# An antibody Fv against a Rossellomorea gag domain protein

A glutamate in a short loop marks this site on the retrotransposon gag domain-containing protein of Rossellomorea marisflavi. Both chains of the starting Fv meet it, and nearby helices and a second loop supply hydrophobic surface. Every structure and binding effect described here comes from computation, not experiment.

Target: MRTIKGAALIGEFNILLREMRQKLNEANIDEYVRKFERLYKRLGKFNRKNKDARFKAGFVKAEEGTGRVIDFLKGPGDPAVYKEALEMLKKAVELMPGDKT

Starting Fv: VH: EVQLQESGPSLVKPSQTLSLTCSVTGDSIDYLLWSWIRKFPGNKLEYMGYILSEENKYYHPSLKSRISITRDTSKNQYYLQLNSVTTEDTATYYCASSFMMVWGAGTTVTVSS VL: DIVLTQSPATLSVTPGDSVSLSCRASQSIDNKLHWYQQKSHESPRLLIKYASESLSGIPSRFSGSGSGTDFTLSINSVETEDFGMYFCQQAYTVSVTFGGGTKLEIK

Here is the predicted structure of the unmutated complex.
């Protein structure tokens, strides 16, 4: 079922953000760029192939949010960009069925 | 847009504790890295450390016994405490956002008797 | 700590000249070197990150090059607003360090 795979990718986004909050420092920014770029590619592939219209807005929002985290990390580090990414993840989770983790 | 402003005493006596506040406007400090940097007379810059959360802080080893960086998200402020200061701690102190992209205006602190 | 040595300490130039500022690291830092400008009575401004990456809003006359231990900031056709201090900064370790700076001044 494609919805389960999409929900798992949104879960990975959330887990990676929590890891970054715990471990990010001045020296490992490029490590997190690579991790988020890999996730972004996987979300993009899923969204291009996903024909199930249920929860599509959530999967697309997660891809957009992942892109905004990458923009933050590669750019000047503007906190407003990171806040947009968090709101996109929050919306992505809200648009998914029932699991609150 | 994010803005940072340092505040605190301009004069501190040797052996006392230097306490500075960084007030952040334009966004929440609840996420991301917040740093303290100082510039000595003669233009030497020293990175002092950062706070992201209570579980993710860094202090430069040369300062580790004397420095504390803390935050109060309800006030959108973070703080520098430097104990047992000497005249060698005379500097301009800056707070800065993640990646040191946005800096405060700086506050000059003189340590003198 | 990783020591960054900037040279020269002072550059005196006429507007329109092109200049190069050097930063040498005490060990290889790959491309993890950033450049800042600080004008009198201002806070530092990030010009170049990761040795050569341009930033939005920074004039194209600023460019960076190098990797490993030797890094260069180039300013093509210096303008009067470019005078001030220039610092390099490494982010190879969490123990961030800065170079001693180069003062760019009018001749």
């Amino acid at each position: 079922m494609r919805t389960i795979k999409g929900a798992a990718l949104i879960g990975e986004f959330n887990i990676l953000l929590r890891e970054m909050r715990q471990k990010l420092n001045e020296a490992n920014i490029d490590e997190y760029v690579r991790k988020f770029e890999r996730l972004y590619k996987r979300l993009g592939k899923f969204n291009r192939k996903n024909k199930d219209a249920r929860f599509k807005a959530g999967f697309v929002k997660a891809e957009e949010g992942t892109g905004r985290v990458i923009d933050f990390l590669k750019g000047p580090g503007d906190p407003a960009v990171y806040k947009e990414a968090l709101e996109m993840l929050k919306k992505a989770v809200e648009l998914m069925p029932g699991d609150k983790t | 847009e994010v803005q940072l402003q340092e505040s605190g005493p301009s004069l501190v006596k040797p052996s006392q504790t230097l306490s500075l506040t960084c007030s952040v406007t334009g966004d929440s400090i609840d996420y991301l890295l917040w740093s303290w940097i100082r510039k000595f007379p003669g233009n030497k810059l020293e990175y002092m450390g950062y706070i992201l959360s209570e579980e993710n802080k860094y202090y430069h080893p040369s300062l580790k016994s004397r420095i504390s960086i803390t935050r109060d998200t309800s006030k959108n402020q973070y703080y520098l405490q430097l104990n047992s200061v000497t005249t060698e701690d005379t500097a301009t102190y800056y707070c800065a956002s993640s990646f040191m992209m946005v800096w405060g205006a700086g506050t000059t602190v003189t340590v003198s008797s | 700590d990783i020591v960054l040595t900037q040279s020269p300490a002072t550059l005196s130039v006429t507007p329109g000249d092109s200049v190069s500022l050097s930063c040498r690291a005490s060990q290889s830092i790959d491309n993890k070197l950033h450049w800042y400008q600080q004008k009198s009575h201002e806070s530092p401004r990030l010009l170049i990150k990761y040795a050569s990456e341009s930033l939005s809003g920074i004039p194209s006359r600023f460019s960076g090059s190098g990797s490993g231990t030797d890094f260069t900031l180039s300013i093509n056709s210096v303008e009067t607003e470019d005078f001030g201090m220039y610092f390099c900064q490494q982010a190879y370790t969490v123990s961030v360090t800065f170079g001693g700076g180069t003062k760019l001044e009018i001749k």

Numbering is sequential along each chain. Binder residues carry VH or VL, and unprefixed residues are the target's, such as that glutamate, E26. Each mutant is built from and compared with the incumbent, the best design so far.

## The rim and CDR-H3

VH D27→R, VH N56→Q and VL V94→L together give a large predicted loss, with no reliable pose. VH D27 forms a salt bridge with K83, which arginine would likely repel. The hydrogen bonds from VH N56 to the Q22 and L24 backbone and the packing of VL V94 on N25 may also suffer.

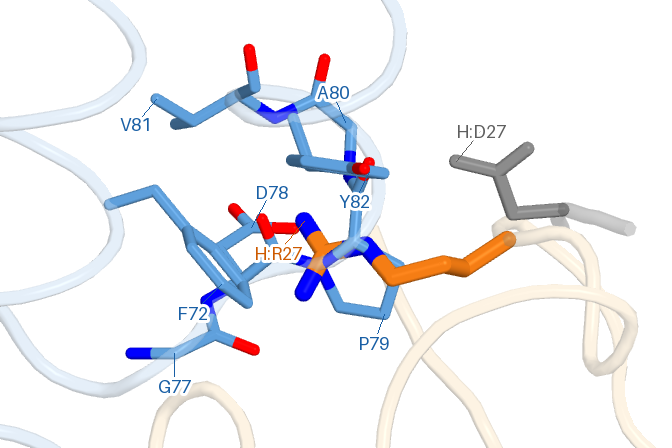
VH D27→R laid onto the earlier pose near P79 and A80, with the old side chain gray, the new one orange and target residues blue. Here and below, any dashes link polar atoms that lie close in one sampled model; a bond that most other predictions lack is treated as absent in the text.

VH S98→N with VH M100→L is computed to be favorable and becomes the incumbent. Both CDR-H3 positions start with only glancing contact. Now the asparagine packs against F72 and the leucine against E26, suggesting a closer fit, though neither change is tested alone.

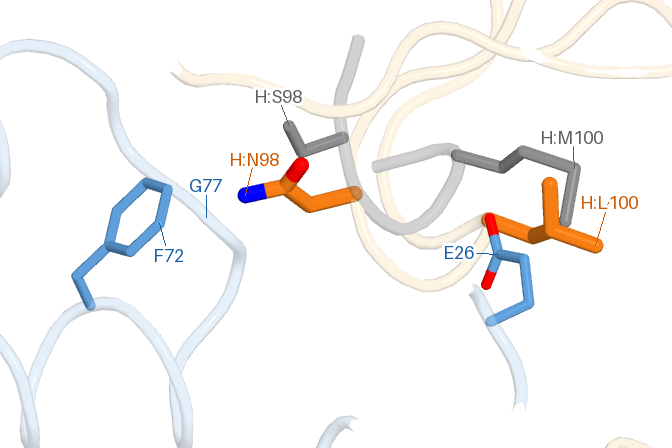
VH S98→N and VH M100→L with E26, F72 and G77.

The mutant combining VH I29→F, VH N56→W and VL Y50→D is expected to be a weaker binder, and its placement is uncertain. Tryptophan probably cannot copy the asparagine's hydrogen bonds to the R21, Q22 and L24 backbone. The aspartate would bring like charge near D30, while VH I29 only grazes P79.

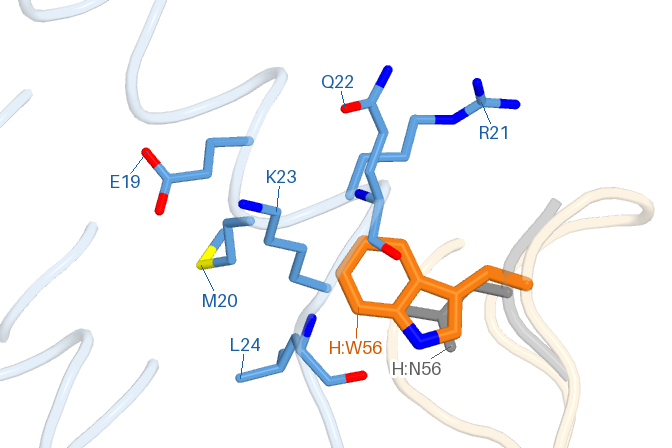
VH N56→W laid onto the earlier pose beside R21, Q22 and L24.

A large predicted loss follows VH F99→L, VL Y50→F and VL T93→S, leaving no dependable pose. VH F99 packs against I29 and L73, and leucine may fill that space poorly. The two VL residues have only marginal contacts, but cannot be excluded as causes.

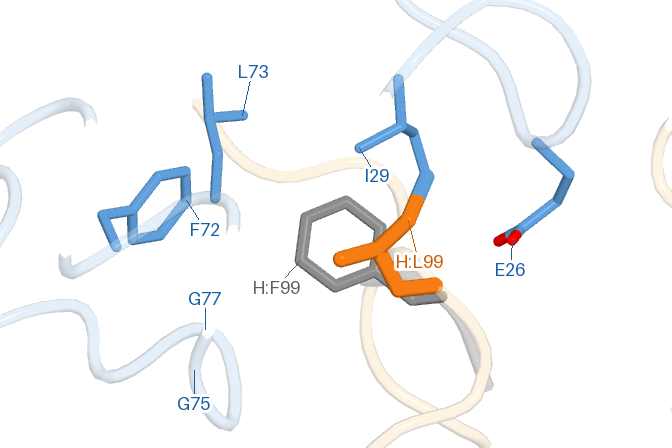
VH F99→L among E26, I29, F72 and L73.

## CDR-H1 and the helical face

VH S28→K, VH I29→E and VH L32→F are computed to be strongly unfavorable, and the complex cannot be placed with confidence. The first two put charges at positions that brush the nonpolar P79. The third enlarges a side chain already resting on F72 and P79.

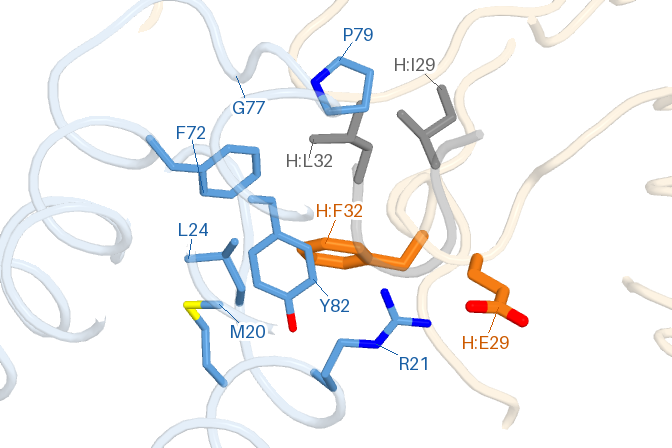
VH L32→F and VH I29→E near F72, P79 and Y82.

With VH L33→I, VH S53→D and VH N98→H, the result is a predicted loss. Isoleucine keeps the contacts with N25 and E26, histidine adds G77 to F72, and aspartate finds no steady partner. Elsewhere, contacts form at L24, N25 and Q22 and lapse at L86, P79 and the R21 backbone. No clear cause emerges.

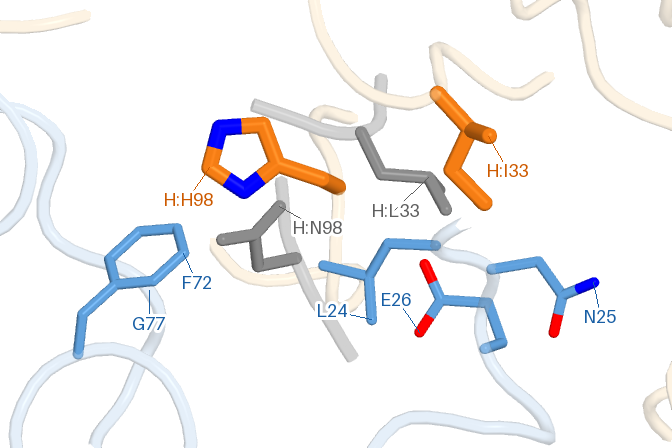
VH N98→H and VH L33→I with N25, E26, F72 and G77.

VH Y31→W, VH L33→F and VH S53→R are expected to make a weaker binder. Tryptophan keeps Y82 but trades L86 for R21, and phenylalanine adds L24 to its contacts. The new arginine lies close to R21, and VH N56 loses two backbone partners, R21 and L24. Repulsion and lost hydrogen bonds may outweigh the added packing.

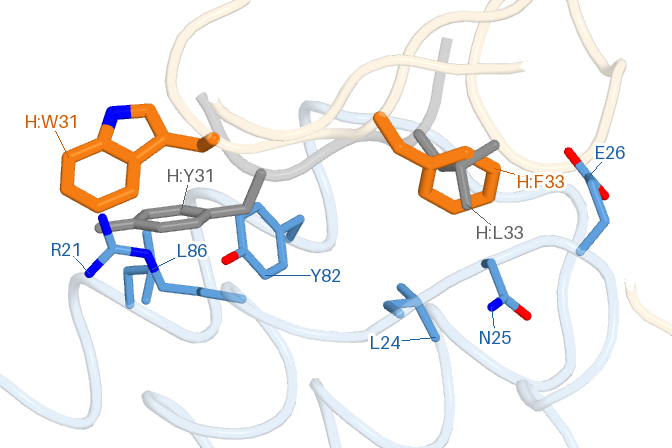
VH Y31→W and VH L33→F with R21, L24, Y82 and L86.

VH L32→F alone is a large predicted loss, with no trustworthy pose. With its present neighbors, the ring apparently cannot take over the leucine's seat on F72 and P79.

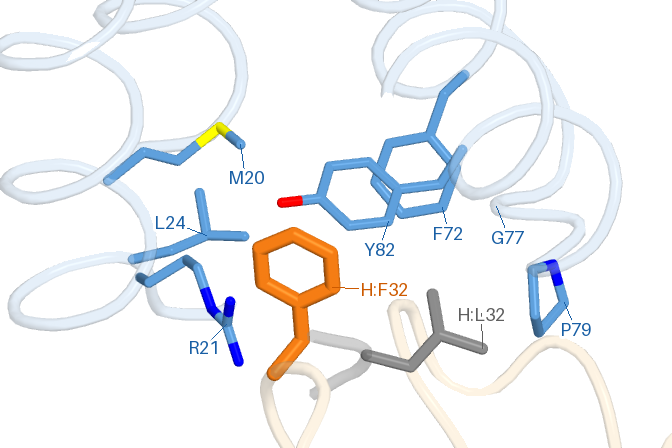
VH L32→F near F72, P79 and Y82.

## The VL edge at A27 and D30

VH V102→M plus VL K32→S is computed to be very unfavorable, and no convincing complex forms. The lysine makes a salt bridge with D30 and a hydrogen bond to the A27 backbone, both probably beyond serine's reach. The valine only skims P76, so its share is unclear.

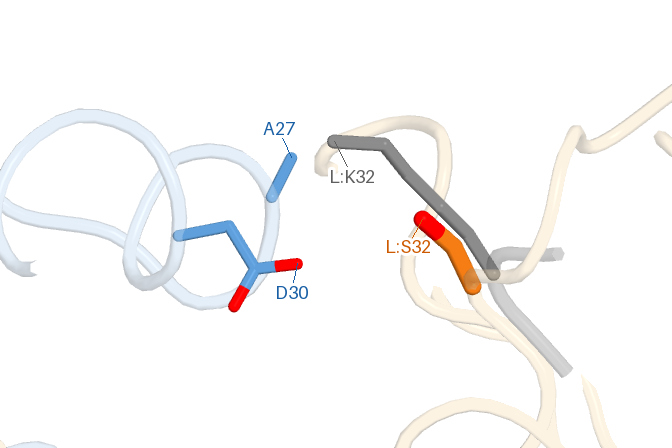
VL K32→S beside A27 and D30.

VL T93→R by itself is expected to give a much weaker binder, without a settled pose. The threonine scarcely contacts A27, so lost contacts explain little. A long, charged side chain may not fit here.

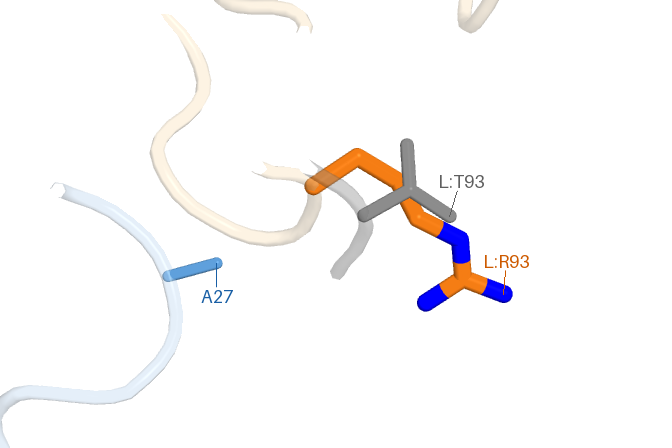
VL T93→R beside A27.

## The surface around L24, F72 and P76

VH L32→F, VH L33→Y and VL K32→H yield a predicted gain, and all three pass into the new incumbent. Phenylalanine leaves P79 and nestles among M20, R21, L24, F72 and Y82. Tyrosine retains N25 and E26, adds L24 and hydrogen-bonds to E26. Histidine gives up the lysine's bonds and only brushes A27 and D30.

Since VH L32→F alone is unfavorable, its value seems to depend on one or both companions, perhaps because they let the loop settle differently.

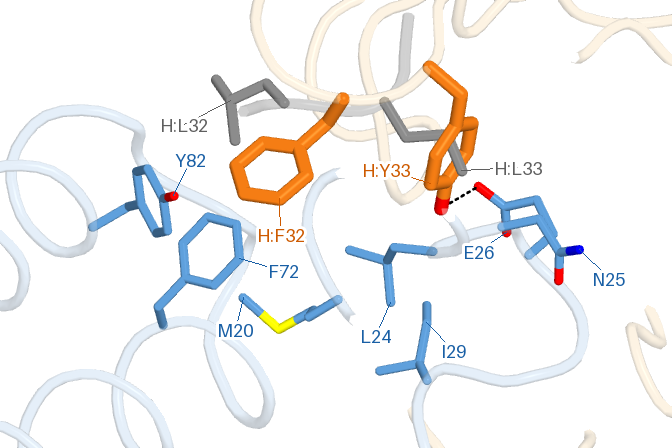
VH L32→F and VH L33→Y with M20, L24, E26, F72 and Y82.

VH F32→L with VH Y33→I is computed to be strongly unfavorable and has no reliable pose. Both rings go, along with the hydroxyl that bonds to E26. Smaller aliphatic side chains probably cannot cover the same surface.

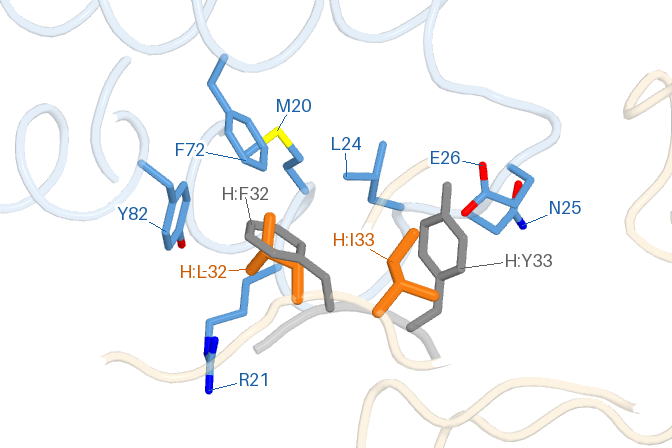
VH F32→L and VH Y33→I with M20, L24, E26 and F72.

For VH F99→K, the predicted loss is large and the docking uncertain. In the incumbent, this ring contacts L24, I29, F72, L73, P76 and G77. Lysine would put a charge in that nonpolar cavity, and the earlier leucine mutant hints that shape matters too.

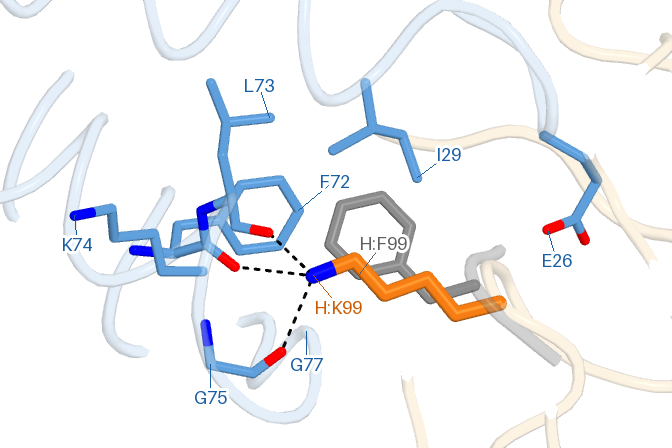
VH F99→K among I29, F72, L73 and G77.

VH F32→L and VH Y33→I, now joined by VL L55→M, are expected to bind much more weakly, again without a credible pose. VL L55 rests on G75, and methionine there does not make up for the missing rings.

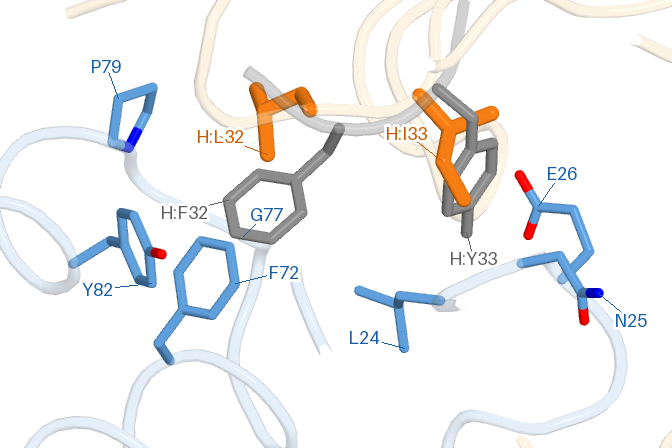
VH F32→L and VH Y33→I with L24, N25, E26, F72 and Y82.

The single change VH M101→I brings a large predicted loss and no well-defined complex. Methionine lies against P76. Isoleucine is also hydrophobic, but its branch next to the backbone may prevent the same fit.

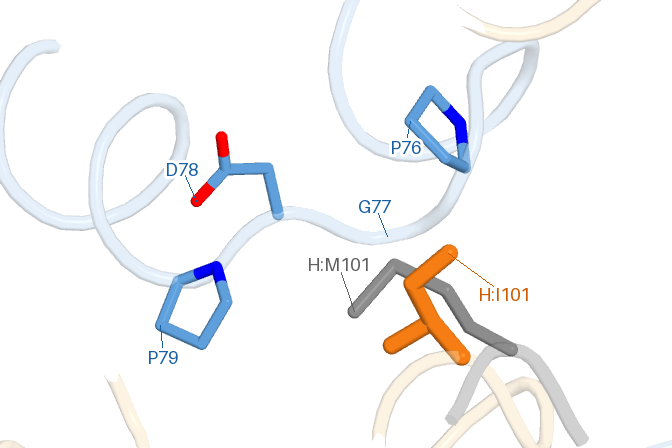
VH M101→I beside P76 and G77.

## CDR-H2 and the stretch from Q22 to E26

VH L52→S is computed to be highly favorable and becomes the incumbent. Leucine packs against Q22 and K23, whereas serine hydrogen-bonds to the Q22 backbone. A small polar group seems to suit this helix end, even though VH N56 loses its own bond to Q22, and the VH F99 and VH L100 backbones lose theirs to E26.

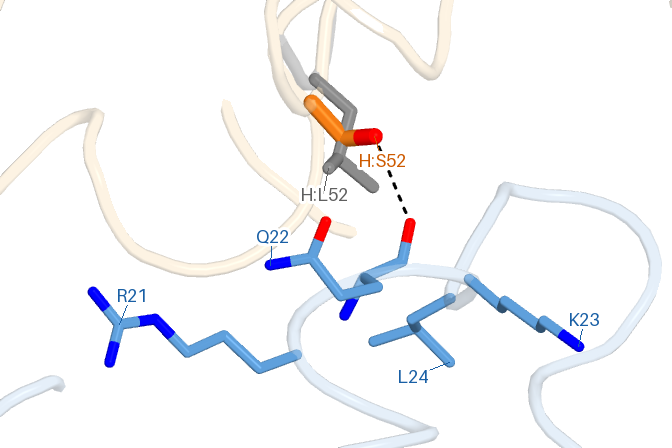
VH L52→S beside Q22, K23 and L24.

VH Y50→E, VL A91→S and VL Y92→L amount to a large predicted loss. Glutamate still touches N25 but lacks the tyrosine's hydrogen bond, and its charge may be unwelcome near E26. The VL positions keep their contacts with E26 and A27, while VH S52 switches from the Q22 backbone to that of L24. The glutamate is the likeliest cause, though it is not tested alone.

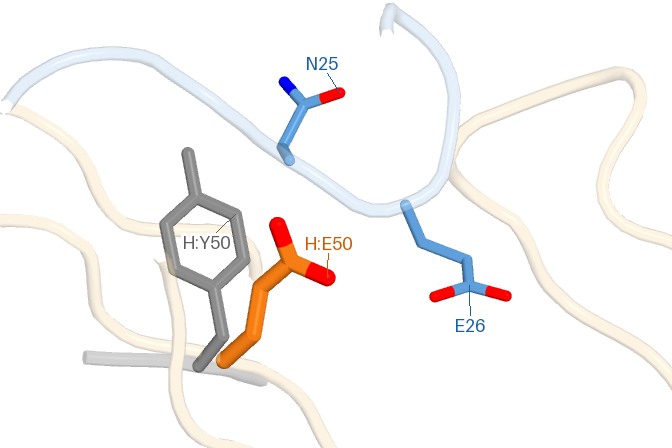
VH Y50→E with N25 and E26.

VH S53→D with VL V96→L leaves predicted binding essentially unchanged, so the incumbent stays. Aspartate gains a hydrogen bond to Q22, and leucine packs on E26 as valine does. An exposed hydrogen bond may do little more than replace one to water.

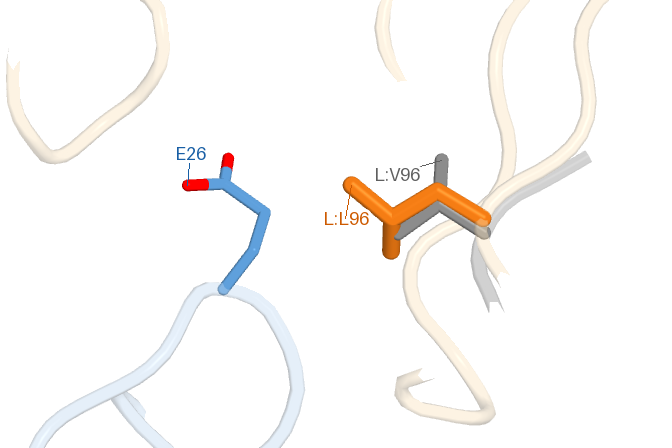
VL V96→L beside E26.

## What the target wants

The best design carries VH L32→F, VH L33→Y, VH L52→S, VH S98→N, VH M100→L and VL K32→H. It has a confidently modelled interface and is expected to be a much stronger binder than the starting Fv.

Final Fv: VH: EVQLQESGPSLVKPSQTLSLTCSVTGDSIDYFYWSWIRKFPGNKLEYMGYISSEENKYYHPSLKSRISITRDTSKNQYYLQLNSVTTEDTATYYCASNFLMVWGAGTTVTVSS VL: DIVLTQSPATLSVTPGDSVSLSCRASQSIDNHLHWYQQKSHESPRLLIKYASESLSGIPSRFSGSGSGTDFTLSINSVETEDFGMYFCQQAYTVSVTFGGGTKLEIK

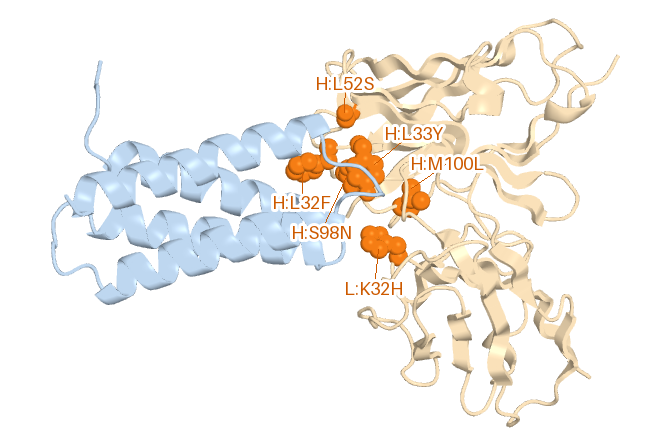
The final complex, with the target pale blue, the binder pale orange and side chains that differ from the start as orange spheres.

The predictions favor aromatic rings on the hydrophobic surface: VH F99 against I29, F72 and L73, and VH F32 against M20, L24, F72 and Y82. The latter is favored only in the company of VH Y33 and VL H32, and this histidine hydrogen-bonds to D30 in the final model. Flexible VH M101 suits P76.

Along the polar stretch, they favor uncharged hydrogen-bonding side chains: VH Y33 for E26, VH Y50 for N25, and especially the small VH S52 for the Q22 backbone. VH L100, VL A91 and VL V96 pack around E26.

They disfavor lysine at VH 99, isoleucine at VH 101, arginine at VL 93, and shrinking both CDR-H1 rings once they are in place. Like charges near K83, R21, E26 or D30 also look best avoided, although that evidence comes only from mutants with several changes.